Designing a nanobody against the AP complex sigma subunit

A tyrosine on a helix of the AP complex subunit sigma, from Euarchontoglires, offered a nanobody both an aromatic ring to lean on and a hydroxyl for hydrogen bonding. Around it lay greasy helical side chains and strands bearing positive charges.

Target sequence: MIHFILLFSRQGKLRLQKWYITLPDKERKKITREIVQIILSRGHRTSSFVDWKELKLVYKRYASLYFCCAIENQDNELLTLEIVHRYVELLDKYFGNVHFAGV

Starting nanobody (VHH): QLQLVESGGGLVQAGGSMRLSCAASGTSGFSIHGWHRQAPGKQRELVARIATDDTAYDDSVKGRFTISRDNTKNTVYLQMNSLKVEDTAVYYCAAATIGLTSDDVTLGAYWGQGTQVTVSS

Folding the sequences together gives this model.
């Protein structure tokens, strides 16, 4: 099960968030800051997997933006990457190039 | 199963204002919303979009149009000020979502039926 999806810039600006679990806004902000910091502190990889608490973080860099999806440990990471890729294509097609929104 | 219903269009004089509404029927699940427009003989083009903490506008409407969202009503608005004759078009609400149920992931772009905006000189 996907718990949340985050889209953020290389400078850590949150561009989009989608939550599939119910959490208070304060907790969402706390998690977002932590995830962004963890992913931005990693090297030059364009996509990767990171263990975070009881979840897996599946993320990929699309030019100036990072897309991160948090999934349960039994979920398929490669299928998740395909879903993320397809969603980015859809956003680019109808809502403008996601890397166009800035650095 | 997402449905979008636009309202608020009509006839307005140049220099006037109008607010379009896009009501979404369904549970929370919206990631990004947009307004597109299609003038006679032209292709549909993005006018404005809104995500959680990010908005963007076509250069032709910056400073005149404002997109906003009321999450309590599942409604997205387009406030259009200082309207020009070239703003005449059918305006479409759009949404992109990742639908999530038990092992089902649905990606979709959803469109409303459109609302006519006519700006007279």
């Amino acid at each position: 099960m996907i718990h949340f999806i985050l889209l953020f810039s290389r400078q850590g600006k949150l561009r989009l968030q989608k939550w599939y679990i119910t959490l208070p806004d304060k907790e969402r902000k706390k998690i977002t800051r932590e995830i962004v910091q963890i992913i931005l502190s990693r090297g030059h990889r364009t996509s990767s997997f990171v263990d975070w608490k009881e979840l897996k973080l599946v993320y990929k860099r699309y030019a100036s933006l990072y897309f991160c999806c948090a999934i349960e440990n039994q979920d398929n990471e490669l299928l998740t990457l395909e879903i993320v890729h397809r969603y980015v294509e859809l956003l680019d097609k109808y809502f403008g190039n996601v890397h166009f929104a800035g650095v | 199963q997402l449905q979008l219903v636009e309202s608020g269009g009509g006839l307005v004089q140049a220099g006037g204002s109008m607010r379009l509404s896009c009501a979404a029927s369904g549970t929370s699940g919206f990631s990004i919303h947009g307004w597109h427009r299609q003038a006679p003989g032209k292709q549909r083009e993005l006018v404005a979009r809104i995500a959680t903490d990010d908005t963007a506008y076509d250069d032709s409407v910056k400073g005149r149009f404002t997109i906003s969202r009321d999450n309590t009503k599942n409604t997205v608005y387009l406030q259009m000020n200082s309207l020009k004759v070239e703003d005449t078009a059918v305006y479409y609400c759009a949404a992109a979502t990742i639908g999530l149920t038990s092992d089902d992931v649905t990606l979709g772009a959803y469109w409303g039926q459109g609302t006519q905006v006519t700006v007279s000189s």

All complexes described here were modeled, and the binding outcomes are predictions drawn from them, not measurements. Numbering runs sequentially along each chain and follows no antibody scheme.

That tyrosine, target Y87, initially met the nanobody's CDR1 and CDR3 loops. CDR2 lay along target R15 to Q17, while framework residues helped cover target Y94 and F95. Each step mutated the baseline, meaning the best nanobody so far.

Step 1 tried I98F+L107A in CDR3. I98 had rested against target I5, Y20 and Y87, and L107 against target R86 and Y87. The pair was predicted to be deleterious, and no reliable binding pose emerged. Trimming the leucine may have removed support along the helix, but the two effects could not be separated.

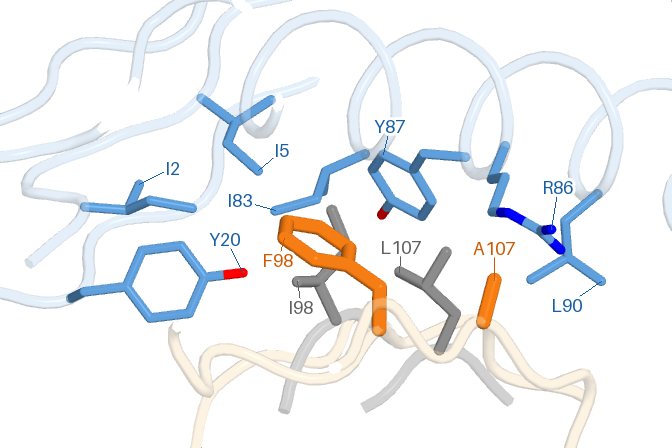
I98F+L107A near target I5, Y20, R86 and Y87, with old side chains gray, new ones orange and target residues blue. These views use one predicted model apiece and draw its polar contacts as dashes; the discussion ignores those that don't recur across predictions.

Step 2 was S28E+I98L+G108W. Of these positions, only I98 had been well engaged, against target I5, Y20 and Y87; S28 had no steady partner, and G108 grazed target L90. The prediction was deleterious, with the nanobody's placement uncertain. A tryptophan may have been hard to fit where glycine had been.

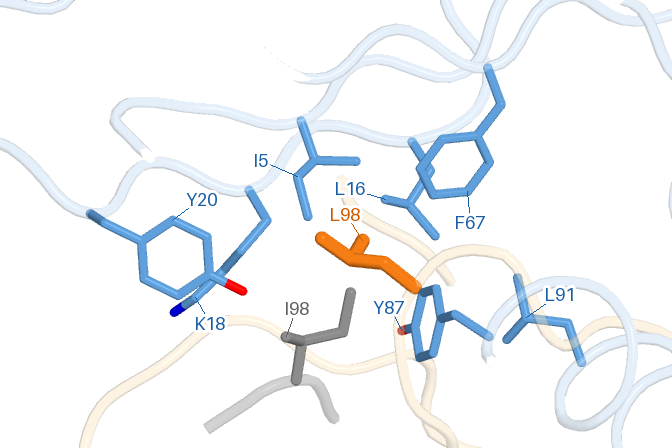
I98L laid onto the earlier pose, among target I5, Y20, F67 and Y87.

Step 3 changed CDR2 with D53R+D54E. D53 had brushed target L14, R15 and Q17, while D54 formed a salt bridge with target R15. This was predicted to be deleterious and gave no trustworthy complex. The new arginine could have repelled target R15, and glutamate, though still acidic, holds its charge farther out than aspartate.

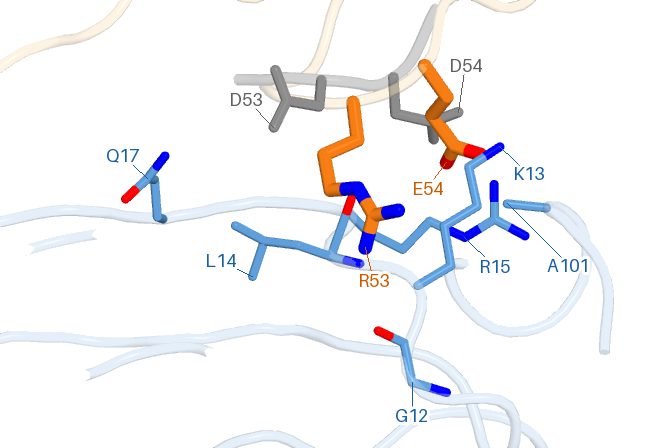
D53R+D54E laid onto the earlier pose, beside target L14, R15 and Q17.

In step 4, D54I+A95L replaced the same salt-bridging aspartate and a CDR3 alanine that scarcely reached target F95. The variant was predicted to be deleterious and could not be placed with confidence. Isoleucine cannot pair with the charge of target R15, a plausible cost, though the bulkier leucine may also have mattered.

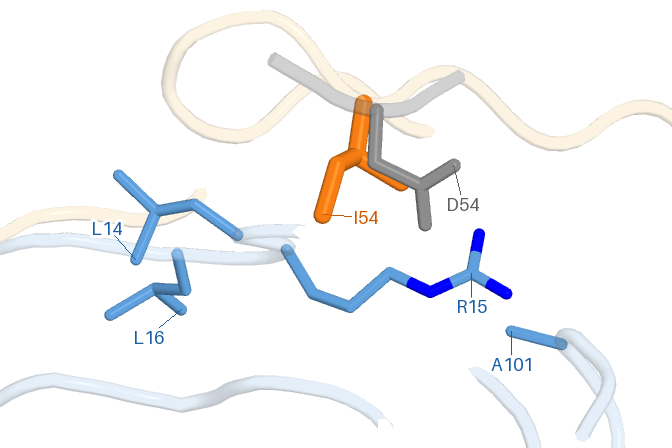
D54I laid onto the earlier pose, next to target L14, R15 and L16.

Step 5 combined F30Q+R49I+T52V. F30 in CDR1 had lightly touched target K18. In CDR2, R49 and T52 had hydrogen-bonded to the backbones of target F95 and Q17, respectively. A deleterious effect was predicted, without a dependable pose. Isoleucine and valine side chains cannot make hydrogen bonds, so polar anchors may have been lost.

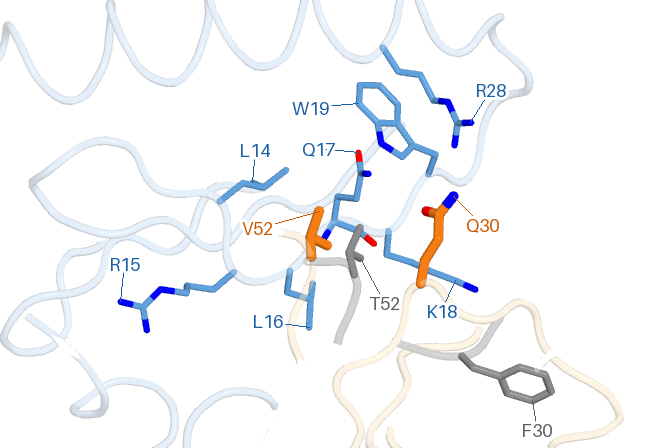
F30Q+T52V with target L16, Q17 and K18.

Step 6 introduced A95D+L100F+G108S into CDR3. Binder L100 had lain against target I2 and Y20, whereas A95 and G108 only skimmed target F95 and L90. The set was predicted to be deleterious, and its contacts remained unresolved. One possible cost was putting a charged aspartate near a hydrophobic surface.

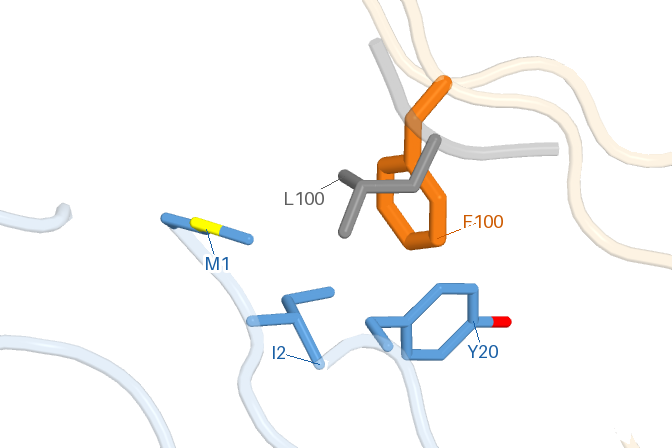
L100F beside target M1, I2 and Y20.

Step 7 tested T52Q+D54E+A109P. T52 had contacted target L16 and Q17, D54 target R15, and A109 in CDR3 target L90 and Y94. These mutations were predicted to be deleterious, leaving no convincing pose. Longer side chains may have fitted poorly against the strand, or proline may have strained CDR3.

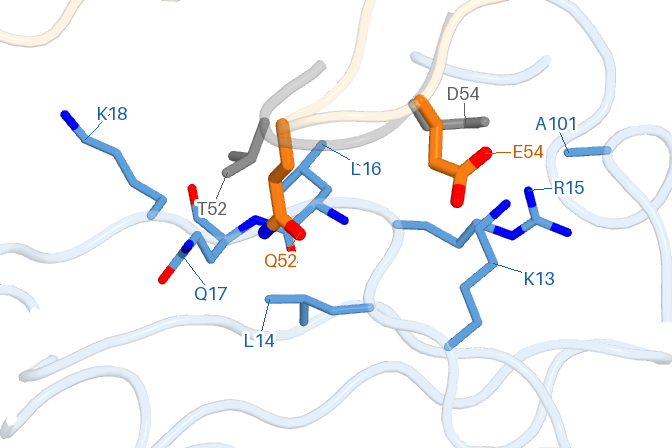
T52Q+D54E laid onto the earlier pose, along target R15, L16 and Q17.

Step 8 made I32V+A94F+L100I. I32 in CDR1 had touched target L91 and F95, A94 in CDR3 also met target F95, and L100 met target I2 and Y20. The predicted effect was deleterious, so the starting design remained the baseline. With no reliable pose, crowding of target F95 by the added ring was only a possibility.

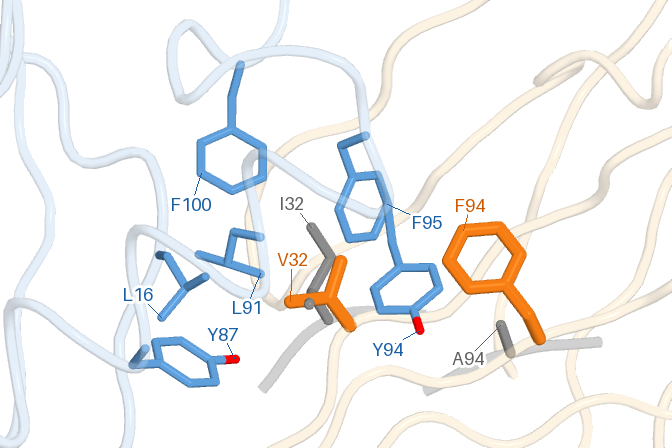
I32V+A94F near target L91, Y94 and F95.

Step 9 was the single CDR3 mutation A96L. The alanine had touched target F95 and hydrogen-bonded through its backbone to target Y87. The change was predicted to be beneficial and entered the baseline. L96 reached target Y87, L90, L91 and F95, suggesting that it filled hydrophobic space the methyl group had left empty. Nearby, target L90 exchanged its contact with binder A109 for one with binder L107.

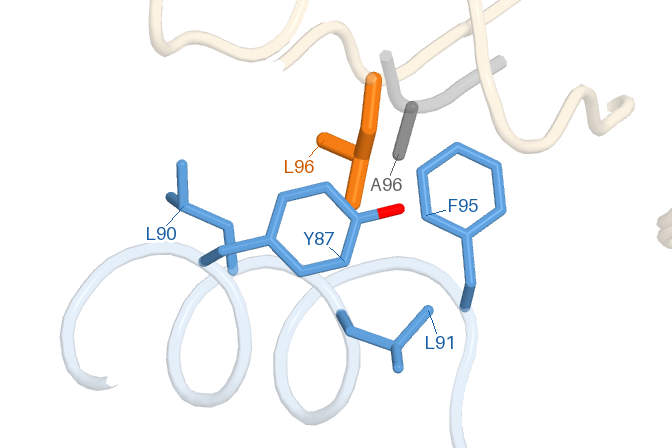
A96L among target Y87, L90, L91 and F95.

Step 10 paired A56G+I98F. A56 in CDR2 had no steady contact, and I98 now lay against target I83 and Y87, its backbone bonded to target Y20. The pair was predicted to be beneficial, and both were carried forward. F98 kept those interactions and added target I2, I5, F67, C69 and V84, while G56 merely grazed target V98 and H99. The ring probably filled a pocket between strands and helix, although it was not tested alone. Its different fate in step 1 may have reflected L107A or the absence of L96.

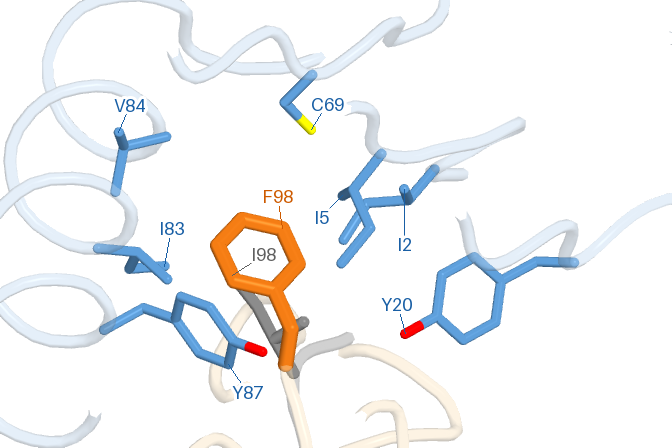
I98F surrounded by target I2, I5, C69, I83, V84 and Y87.

Step 11 tried S31D alone in CDR1, where the serine now touched target K18 and hydrogen-bonded to target Y87. It was predicted to be deleterious and was set aside. D31 kept the hydrogen bond and gained a salt bridge with target K18, but binder F98 lost target F67 and C69, and binder L100 lost target I83. The charge pair may have come at the expense of CDR3 packing.

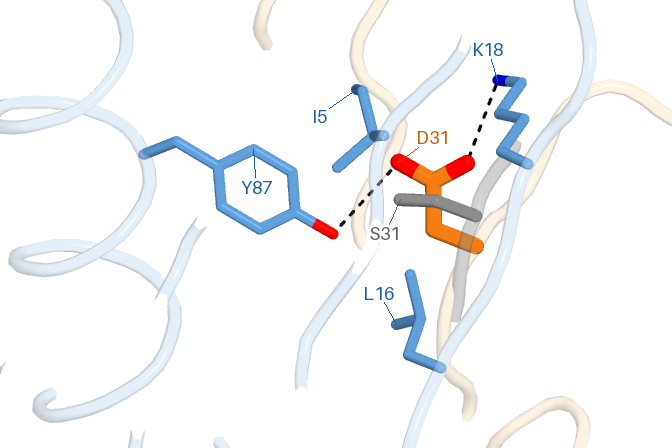
S31D with target L16, K18 and Y87.

Step 12 altered CDR3 with D103R+L107P+A109L. D103 had no lasting partner, L107 spanned target I83, R86, Y87 and L90, and A109 met target Y94. The combination was predicted to be neutral, and the baseline stood. P107 gave up target L90, L109 added target F95, and R103 stayed unengaged. Binder F98 also traded target I2 for K18, so small gains and losses may have cancelled.

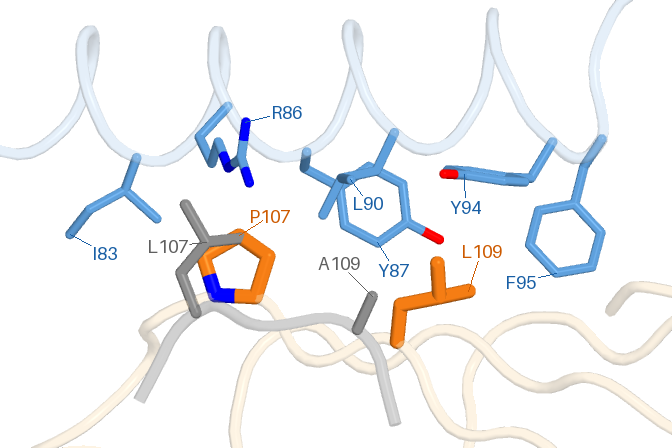
L107P+A109L along target I83, R86, Y87, L90, Y94 and F95.

Step 13 made G29T+I32V in CDR1. G29 had brushed target K18 and Y20, and I32 had pressed against target L91 and F95. The prediction was deleterious. V32 retained the same partners, T29 still grazed target K18, and binder L100 lost target I83. These modest changes did not clearly explain the result.

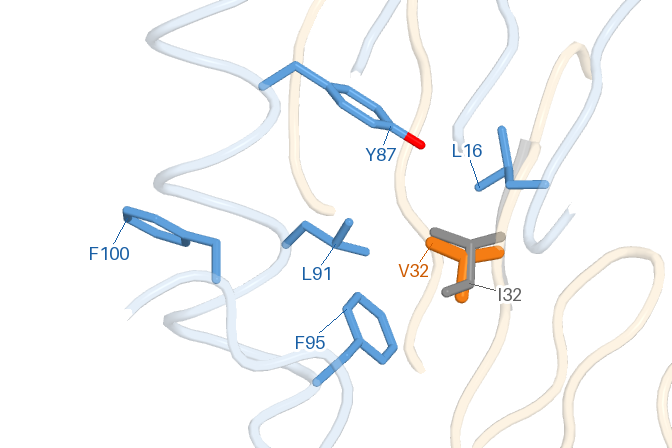
I32V near target L16, L91 and F95.

Step 14 brought together T52S+T97D+A109L. T52 had touched target Q17 and bonded to its backbone, T97 in CDR3 skimmed target Y87, and A109 met target Y94. Together they were predicted to be deleterious. S52 kept the bond but lost the packing, D97 had no steady partner, and L109 added target F95. Binder S31 also lost its hydrogen bond to target Y87, and such losses probably outweighed the added contact.

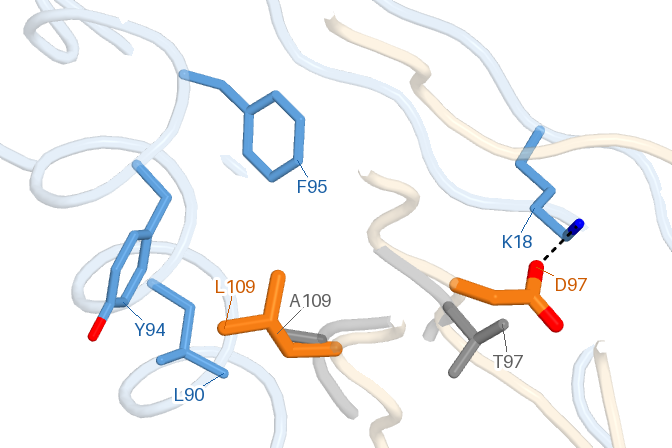
T97D+A109L with target K18, L90, Y94 and F95.

Step 15 was S31D+L100R+L107P. S31 had contacted target K18 and Y87, L100 target I2, T80 and I83, and L107 target I83, R86, Y87 and L90. The trio was predicted to be beneficial and became the baseline. D31 formed a salt bridge with target K18, which also gained hydrogen bonds from the backbones of binder G29 and G99. R100 only brushed target Y20, and P107 kept the leucine's partners except target L90. Unlike in step 11, binder F98 held its pocket contacts, though it lost its backbone bond to target Y20. Perhaps the altered CDR3 let the salt bridge and the pocket packing coexist.

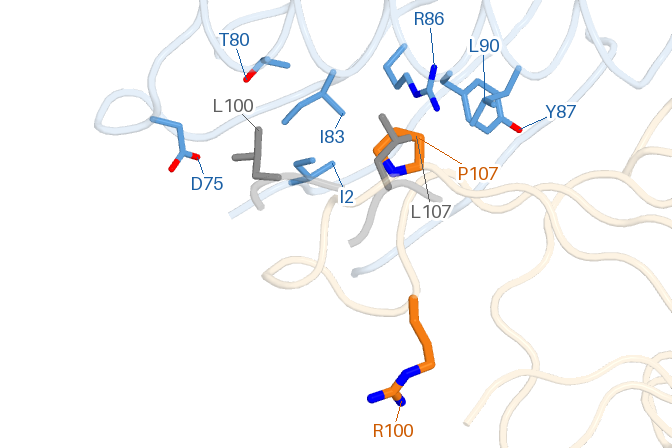
L100R+L107P near target I2, T80, I83, R86 and Y87.

Step 16 put L96I+T101V+S102F into CDR3. L96 had nestled among target Y87, L90, L91 and F95, T101 grazed target Y20, and S102 touched target M1 and Y20. The variant was predicted to be deleterious. Yet I96 added target Y94, V101 reached target I2 and I83, and F102 moved to target D75. Binder G99 lost its bond to target K18 and binder V105 lost target I2, so a rearranged loop may have cost more than the new contacts repaid.

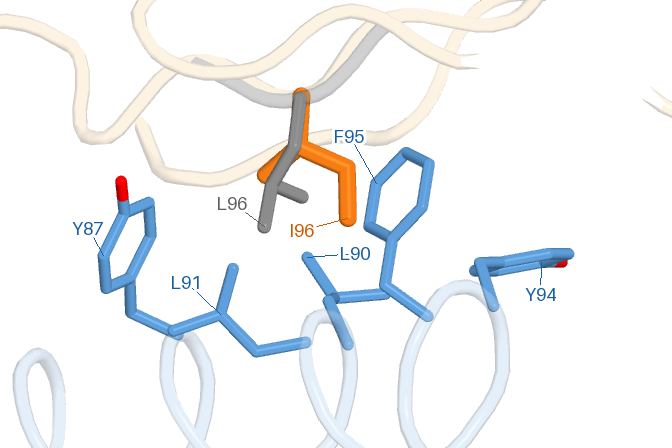
L96I among target Y87, L90, L91, Y94 and F95.

Step 17 tested D31K+R49T+D54E. D31 and D54 had formed salt bridges with target K18 and R15, respectively, and R49 now leaned on target H99 and F100. This was predicted to be strongly deleterious, with no credible pose. Placing lysine opposite target K18 likely turned attraction into repulsion, although both CDR2 mutations could have contributed.

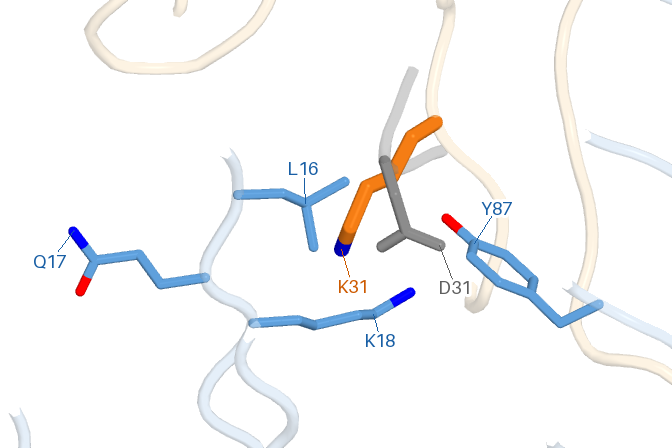
D31K laid onto the earlier pose, beside target K18 and Y87.

Step 18 made S28V+T97L+D103R. S28 had no steady contact, T97 skimmed target K18 and Y87, and D103 scarcely reached target M1. The mutations were predicted to be beneficial and were kept. The new side chains stayed as peripheral as the old, while target K18 lost its packing with binder D31 and its bond to binder G99. The contacts did not explain the gain.

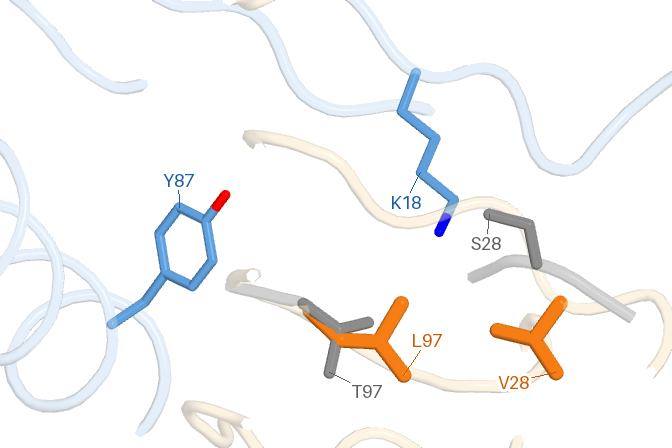
S28V+T97L with target K18 and Y87.

That variant was the best design overall, predicted to bind far better than the start. It carried S28V+S31D+A56G+A96L+T97L+I98F+L100R+D103R+L107P.

Final nanobody: QLQLVESGGGLVQAGGSMRLSCAASGTVGFDIHGWHRQAPGKQRELVARIATDDTGYDDSVKGRFTISRDNTKNTVYLQMNSLKVEDTAVYYCAALLFGRTSRDVTPGAYWGQGTQVTVSS

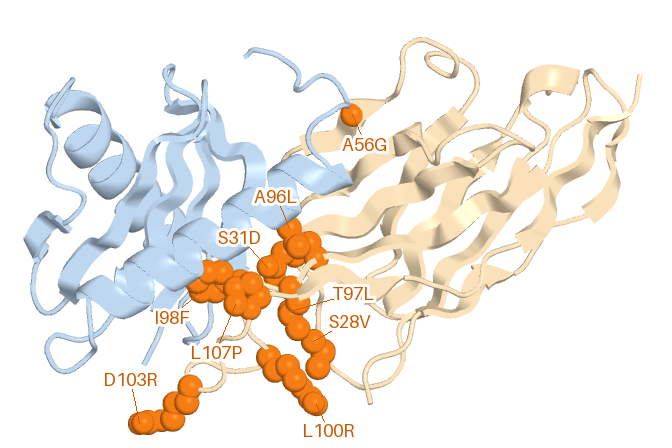
The whole final complex, with the target pale blue, the binder pale orange and side chains that differ from the start as orange spheres.

The predictions favored a hydrophobic CDR3 core: leucine at binder position 96 against target Y87, L90, L91 and F95, and phenylalanine at 98 in the pocket around target I5, F67, C69 and V84. Only the leucine's benefit was isolated. Binder I32, L46, A94, A109 and W111 covered the patch around target Y94 and F95, while leucine or proline at 107 lay along the helix.

Along the basic strand, they favored short polar side chains: aspartate at binder position 54 facing target R15, threonine at 52 bonding to the backbone of target Q17, and aspartate at 31 facing target K18, the last only alongside L100R+L107P.

They disfavored variants with positive charge at binder position 31 or 53, replacements of binder R49, T52 or D54, a smaller residue at 32, or larger ones at 94 or 95, though each warning came from combined mutations. Overall, the predictions favored filling the hydrophobic spaces and matching the strand's charges without unseating CDR3.